A binder for this site has a mixed chemical problem to solve: the surface sets charged and hydrogen-bonding side chains beside glycines and nonpolar groups, across helices, strands and loops. The target is the Phage-Barnase-EndoU-ColicinE5/D-RelE like nuclease 4 domain-containing protein from Paenibacillus, possibly just one domain of it. All structures and binding effects here are inferred by computation, and none has been measured.

Target sequence: MGLLTVEQLLTLNKIPKSSELTLKIITDFYLQHLSDRQFRMEIASPLKEIRIRFERGNLAHLLGIHHILGNHGGGYNGFIQLNNENITFESLKAANNRTFKDDELRMLCFPFLYQMMQKPQLQLAKSNDPTQASFVFRHPLSQKFCEFRIRKINKDPESRFYSPLSFRVGRSEPFTQVKVRNVETLDLNDSY

Starting binder, a 63-residue miniprotein: MDDDEDWHVDYHYFEPDANGKVDMTNEDSLRYIMIDEHGVRHVVREADMTPAQRRALEIYNRY

Every change is made in the binder, and each mutant is compared with the parent sequence, the best design up to that point.

## Mutant 1

Q: What does F14->P do in the first strand?

A: It is predicted to impair binding. F14 lies against the target's N71, H72 and N77, and its backbone hydrogen-bonds to N77. The mutant has no reliable placement, perhaps because proline removes both the aromatic surface and the backbone NH.

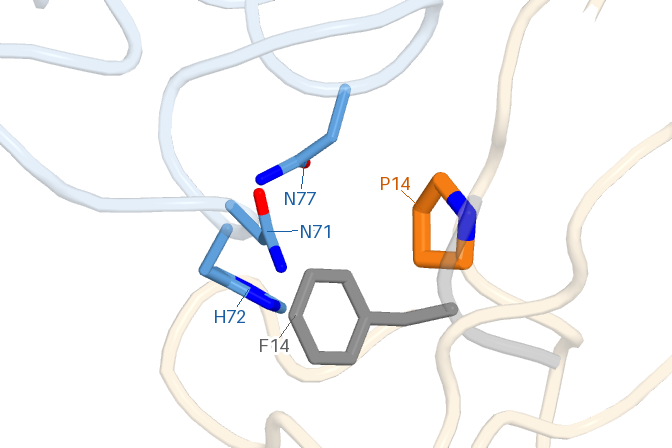
F14->P beside the target's N71, H72 and N77, with the old side chain gray, the new one orange and target residues blue. Throughout, dashed lines are the polar contacts of just the one model drawn; the discussion ignores those that don't recur across predictions.

## Mutant 2

Q: How does A47->S/N61->L, in a loop and the helix, fare?

A: The pair is predicted to bind worse, and its docking is uncertain. A47 has no consistent target contact, while N61 only grazes the target's H66, H67 and N71. Such faint contacts do not explain the loss.

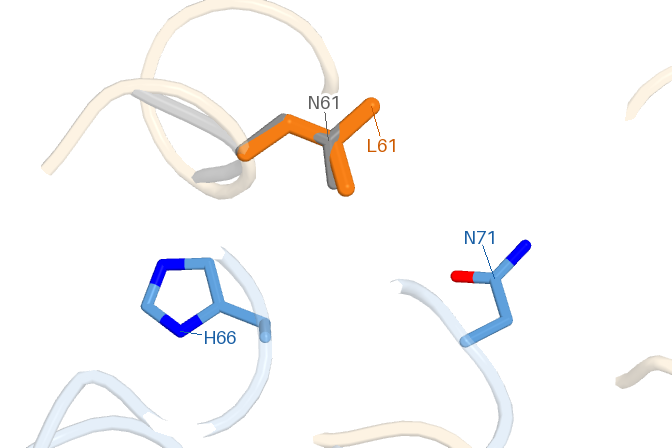
N61->L with the target's H66 and N71.

## Mutant 3

Q: What follows from H12->T in the first strand?

A: A predicted loss. H12 hydrogen-bonds to the backbone of the target's N71, rests on N71, G74 and G75, and pairs backbone to backbone with Y76. No convincing complex emerges with threonine, which may be too short to replace a ring lying over exposed glycine backbone.

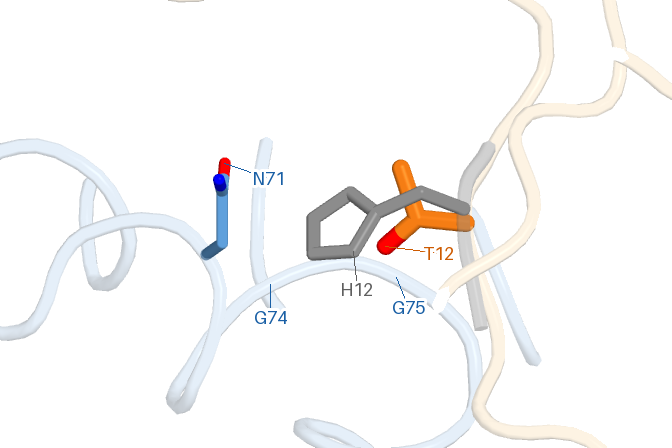
H12->T with the target's N71, G74 and G75.

## Mutant 4

Q: What is the effect of Y63->D at the C-terminus?

A: Binding is predicted to be weaker. Y63 packs against the target's P130 and T131 and makes a backbone hydrogen bond to R106. The mutant's position is unresolved, but a small carboxylate is plausibly a poor substitute for a ring against proline.

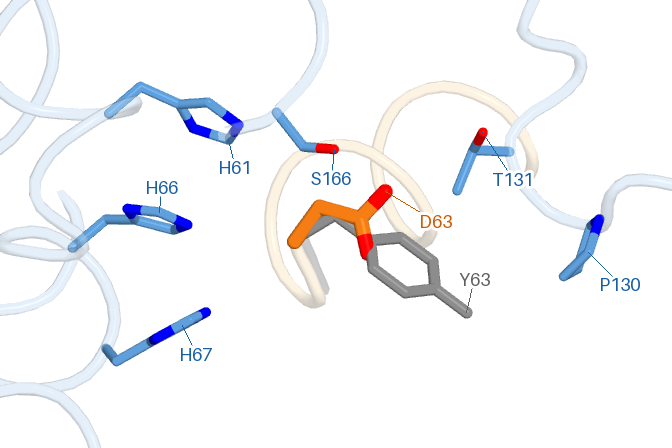
Y63->D with the target's H61, H66, H67, P130, T131 and S166.

## Mutant 5

Q: What about D36->R in the second strand?

A: This charge reversal is predicted to be harmful, leaving no trustworthy binding mode. D36 merely brushes the target's I153, so contacts offer little explanation. Repulsion from the target's nearby R151 and K155 is one possibility.

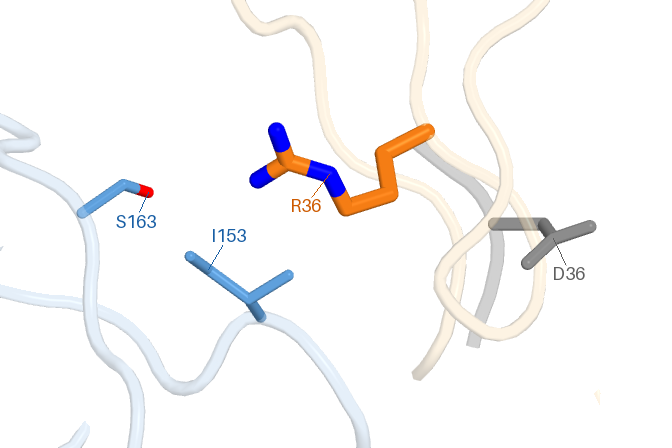
D36->R, overlaid on the parent's pose, with the target's I153 and S163.

## Mutant 6

Q: How does H12->Q/R62->W, in the first strand and the helix, compare?

A: It is predicted to bind more weakly and cannot be placed with confidence. Glutamine can hydrogen-bond but lacks the ring that H12 lays on the target's G74 and G75. R62 bonds to the target's H67 through its backbone, as tryptophan could in principle. Either change may be responsible.

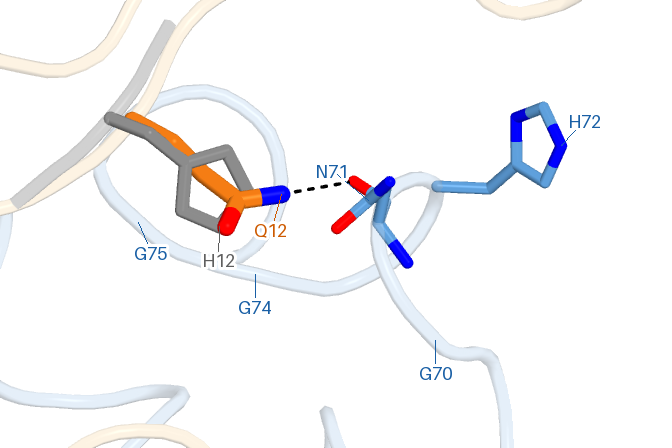
H12->Q with the target's G70, N71, H72, G74 and G75.

## Mutant 7

Q: What does H8->Y do in the first strand?

A: Predicted binding is about the same. Both rings pack on the target's R151 and I153 and hydrogen-bond to S163, and tyrosine also leans on S163. The two seem to do much the same job. The starting design remains the parent, as it has throughout.

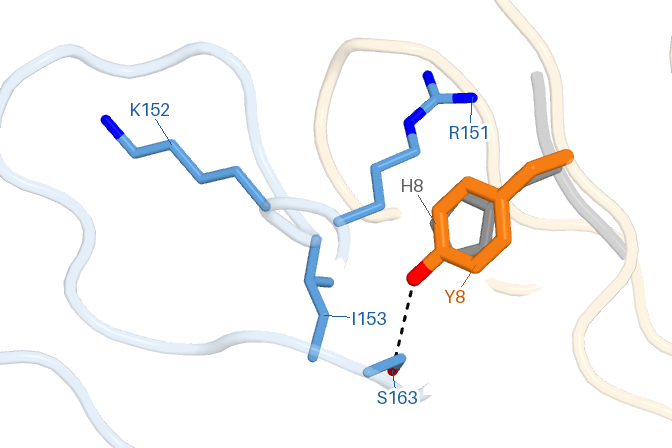
H8->Y with the target's R151, K152, I153 and S163.

## Mutant 8

Q: What comes of Y11->W, also in the first strand?

A: A large predicted gain, and this mutant becomes the parent sequence. Y11 sits on the target's G57 and Y76, whereas W11 sits on E55 and G57, touching Y76 as well in later models. Glycine leaves room for a flat ring to approach the backbone, and the broader indole probably covers this patch more fully.

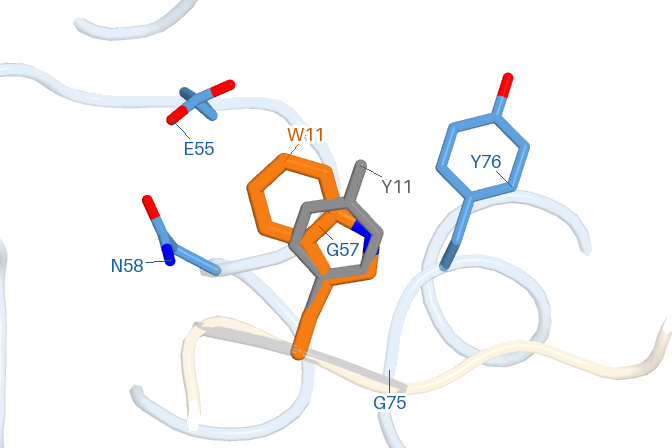
Y11->W with the target's E55, G57, N58, G75 and Y76.

## Mutant 9

Q: How does the helix respond to Y60->M?

A: The mutant is predicted to bind far worse. Y60 packs against the target's H61, and with methionine the model finds no dependable arrangement. A flexible chain presumably cannot reproduce the contact between two rings.

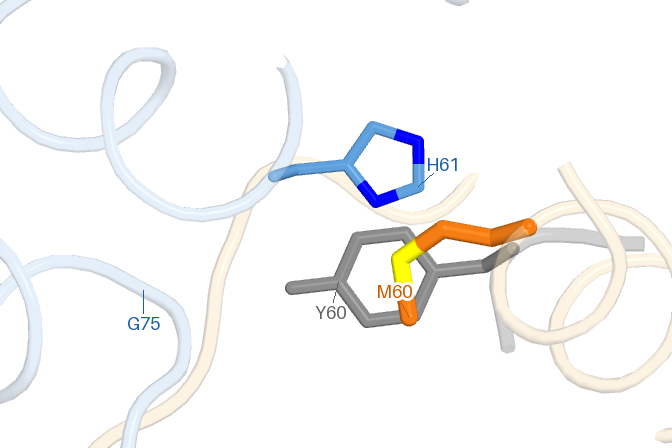
Y60->M with the target's H61 and G75.

## Mutant 10

Q: What does H8->M/D36->G do across the first two strands?

A: It is predicted to improve binding, and both changes enter the parent sequence. In the parent's model H8 packs only on the target's R151, while M8 also reaches S163 and L165, a leucine that suits its nonpolar chain. G36, like D36, hardly meets the target's I153, and the binder's E37 loses its backbone pairing with the target's K155. The wider packing may help, but neither change is tested alone.

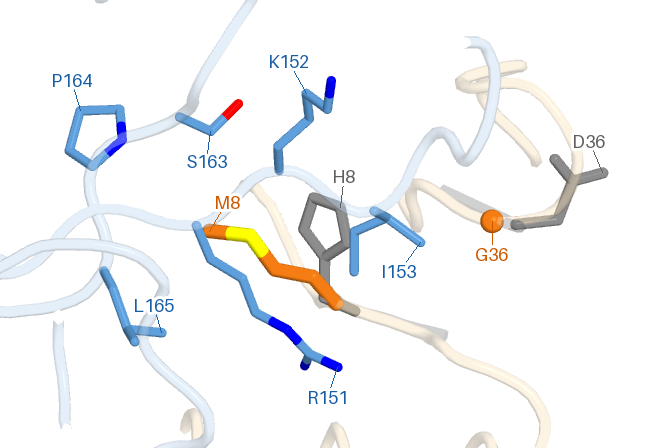
H8->M/D36->G with the target's R151, K152, I153, S163, P164 and L165.

## Mutant 11

Q: What happens with M8->H/H38->D, in the first strand and a loop?

A: The result is a predicted loss. Histidine at 8 packs on the target's R151 and I153 and hydrogen-bonds to S163, but gives up L165. The backbone bond from H38 to the target's N154 fades to a glancing contact with D38. Either could matter, so methionine's own value stays unproven.

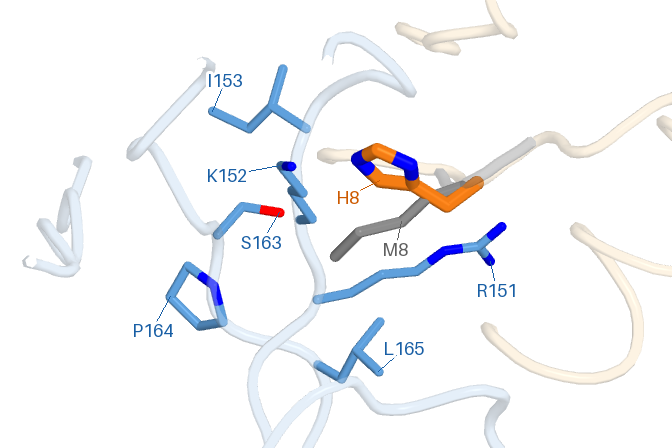
M8->H with the target's R151, K152, I153, S163, P164 and L165.

## Mutant 12

Q: How do the loop changes M24->N/Y63->D fare together?

A: They are predicted to impair binding severely. M24 spans the target's H72, N77 and Q81, while N24 keeps only H72, with a hydrogen bond to its backbone. D63 trades packing on the target's T131 for S166, keeps the backbone bond to R106 and adds one to H67. Backbone bonds also appear from the binder's E37 and Y60 to the target's K155 and H66. These polar gains apparently fail to repay the lost packing, though each change's share is unknown.

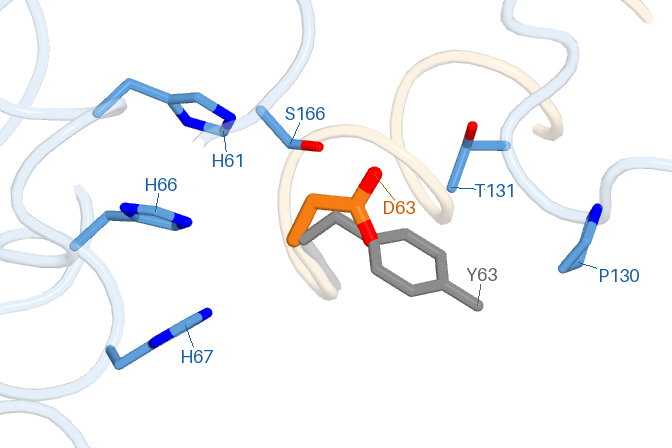
Y63->D with the target's H61, H66, H67, P130, T131 and S166.

## Mutant 13

Q: What does I35->M do in the second strand?

A: It is predicted to be harmless, with no real gain, so the parent stays. Both residues pack on the target's I153, which suggests that this nonpolar contact is not particular about shape.

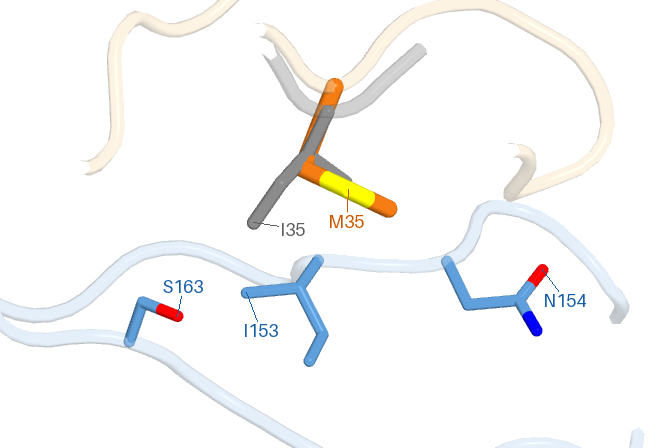
I35->M with the target's I153, N154 and S163.

## Mutant 14

Q: What follows from D6->S in the N-terminal loop?

A: Predicted binding barely moves, and D6 is kept. Its salt bridge to the target's R151 dwindles to a faint touch with serine, and the binder's M24 loses contact with the target's Q81. The bridge may be worth little because water competes for both charges.

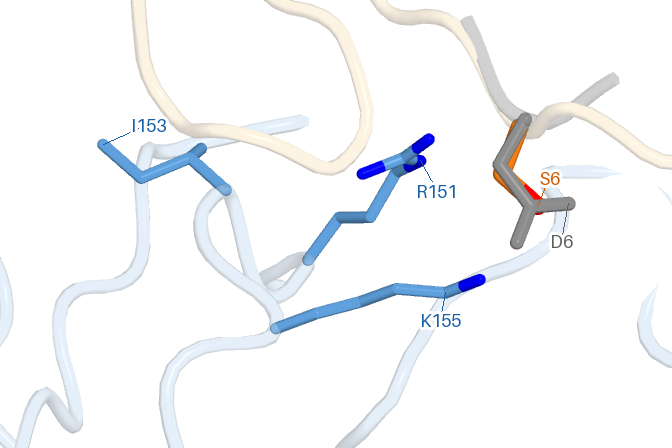
D6->S with the target's R151, I153 and K155.

## Mutant 15

Q: How does I35->L/R62->Y, in the second strand and the helix, compare?

A: The pair is predicted to be neutral and is not adopted. L35 still packs on the target's I153, and Y62 retains the backbone bond to H67, which needs no particular side chain. A new backbone bond from the binder's Y60 to the target's H66 brings no evident benefit.

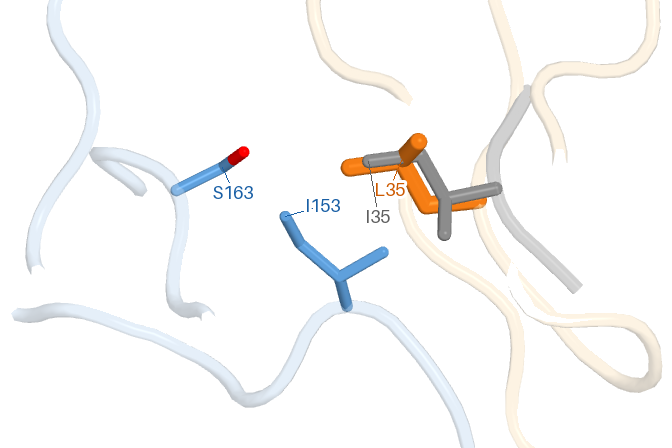
I35->L with the target's I153 and S163.

## Mutant 16

Q: What is the effect of W11->E in the first strand?

A: Binding is predicted to be much weaker, with no credible docked structure. W11 covers the target's G57 and Y76. Glutamate removes that broad surface and would put negative charge near the target's E55, and both effects probably hurt.

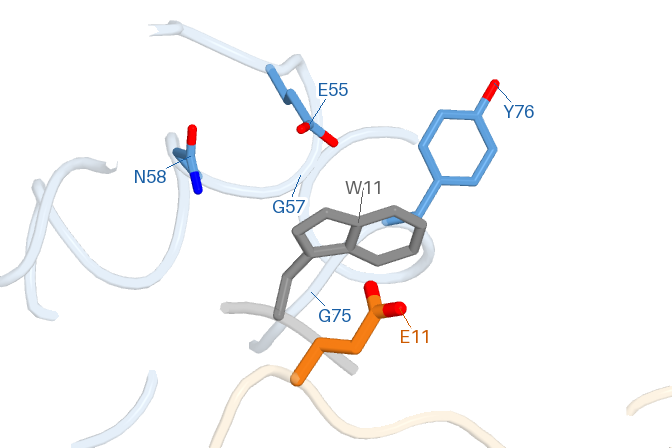
W11->E with the target's E55, G57, N58, G75 and Y76.

## Mutant 17

Q: What about M8->Y/H12->F, both in the first strand?

A: A large predicted loss, and the binding mode is left undetermined. M8 packs on the target's R151, S163 and L165. Phenylalanine keeps a ring at 12 but cannot make histidine's side-chain hydrogen bond to the backbone of the target's N71. Tyrosine at 8 is tolerated in mutant 7, which casts suspicion on F12 without isolating it.

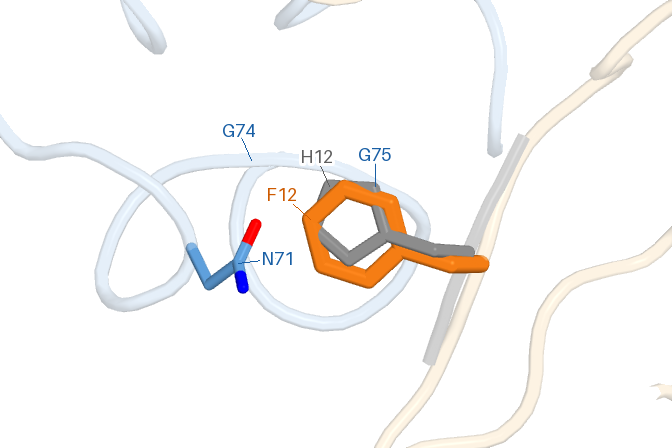
H12->F with the target's N71, G74 and G75.

## Mutant 18

Q: What does D10->N do in the first strand?

A: It is predicted to bind more tightly and is carried forward. D10 hydrogen-bonds to the target's N58 through side chain and backbone, but sits close to the like-charged E55. N10 keeps those bonds and adds one to E55, as does the binder's W11. The amide likely turns repulsion into attraction with little change in shape.

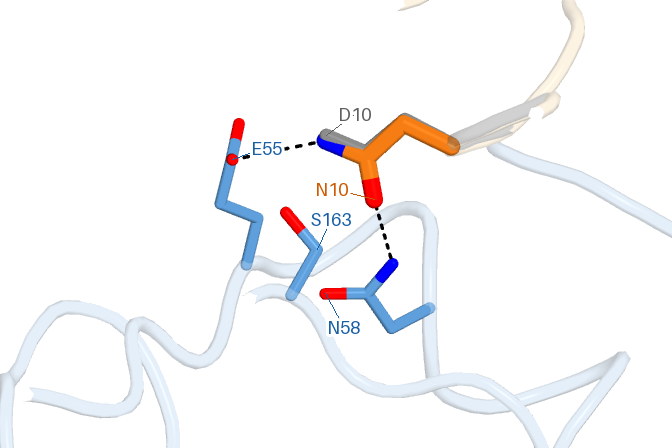
D10->N with the target's E55, N58 and S163.

## What the target wants

The best design is mutant 18, carrying H8->M/D10->N/Y11->W/D36->G. It is predicted to bind far better than the start, with a confidently modelled interface.

Final sequence: MDDDEDWMVNWHYFEPDANGKVDMTNEDSLRYIMIGEHGVRHVVREADMTPAQRRALEIYNRY

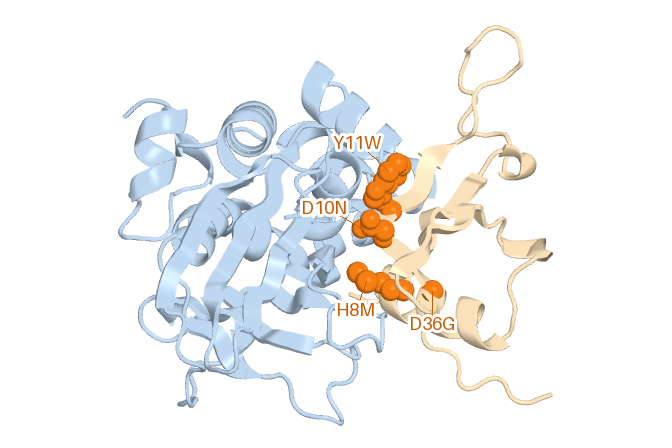
The whole final complex, with the target pale blue, the binder pale orange and side chains that differ from the start as orange spheres.

The predictions favor an interface built on the binder's first strand: a neutral amide at 10 for the target's E55 and N58, a broad aromatic at 11 over G57 and Y76, histidine at 12 for N71 and the neighbouring glycines, and phenylalanine at 14 against N71, H72 and N77. At the binder's C-terminal end they favor tyrosine at 60 against the target's H61 and at 63 against P130 and T131. Methionines at 8 and 24 supply further packing, though the evidence comes only from paired changes.

Position 35 accepts several nonpolar side chains, and the salt bridge from 6 appears dispensable. The predictions argue against acids at 10 or 11 near the target's E55, proline at 14, arginine at 36, replacing H12, and giving up the rings at 60 and 63.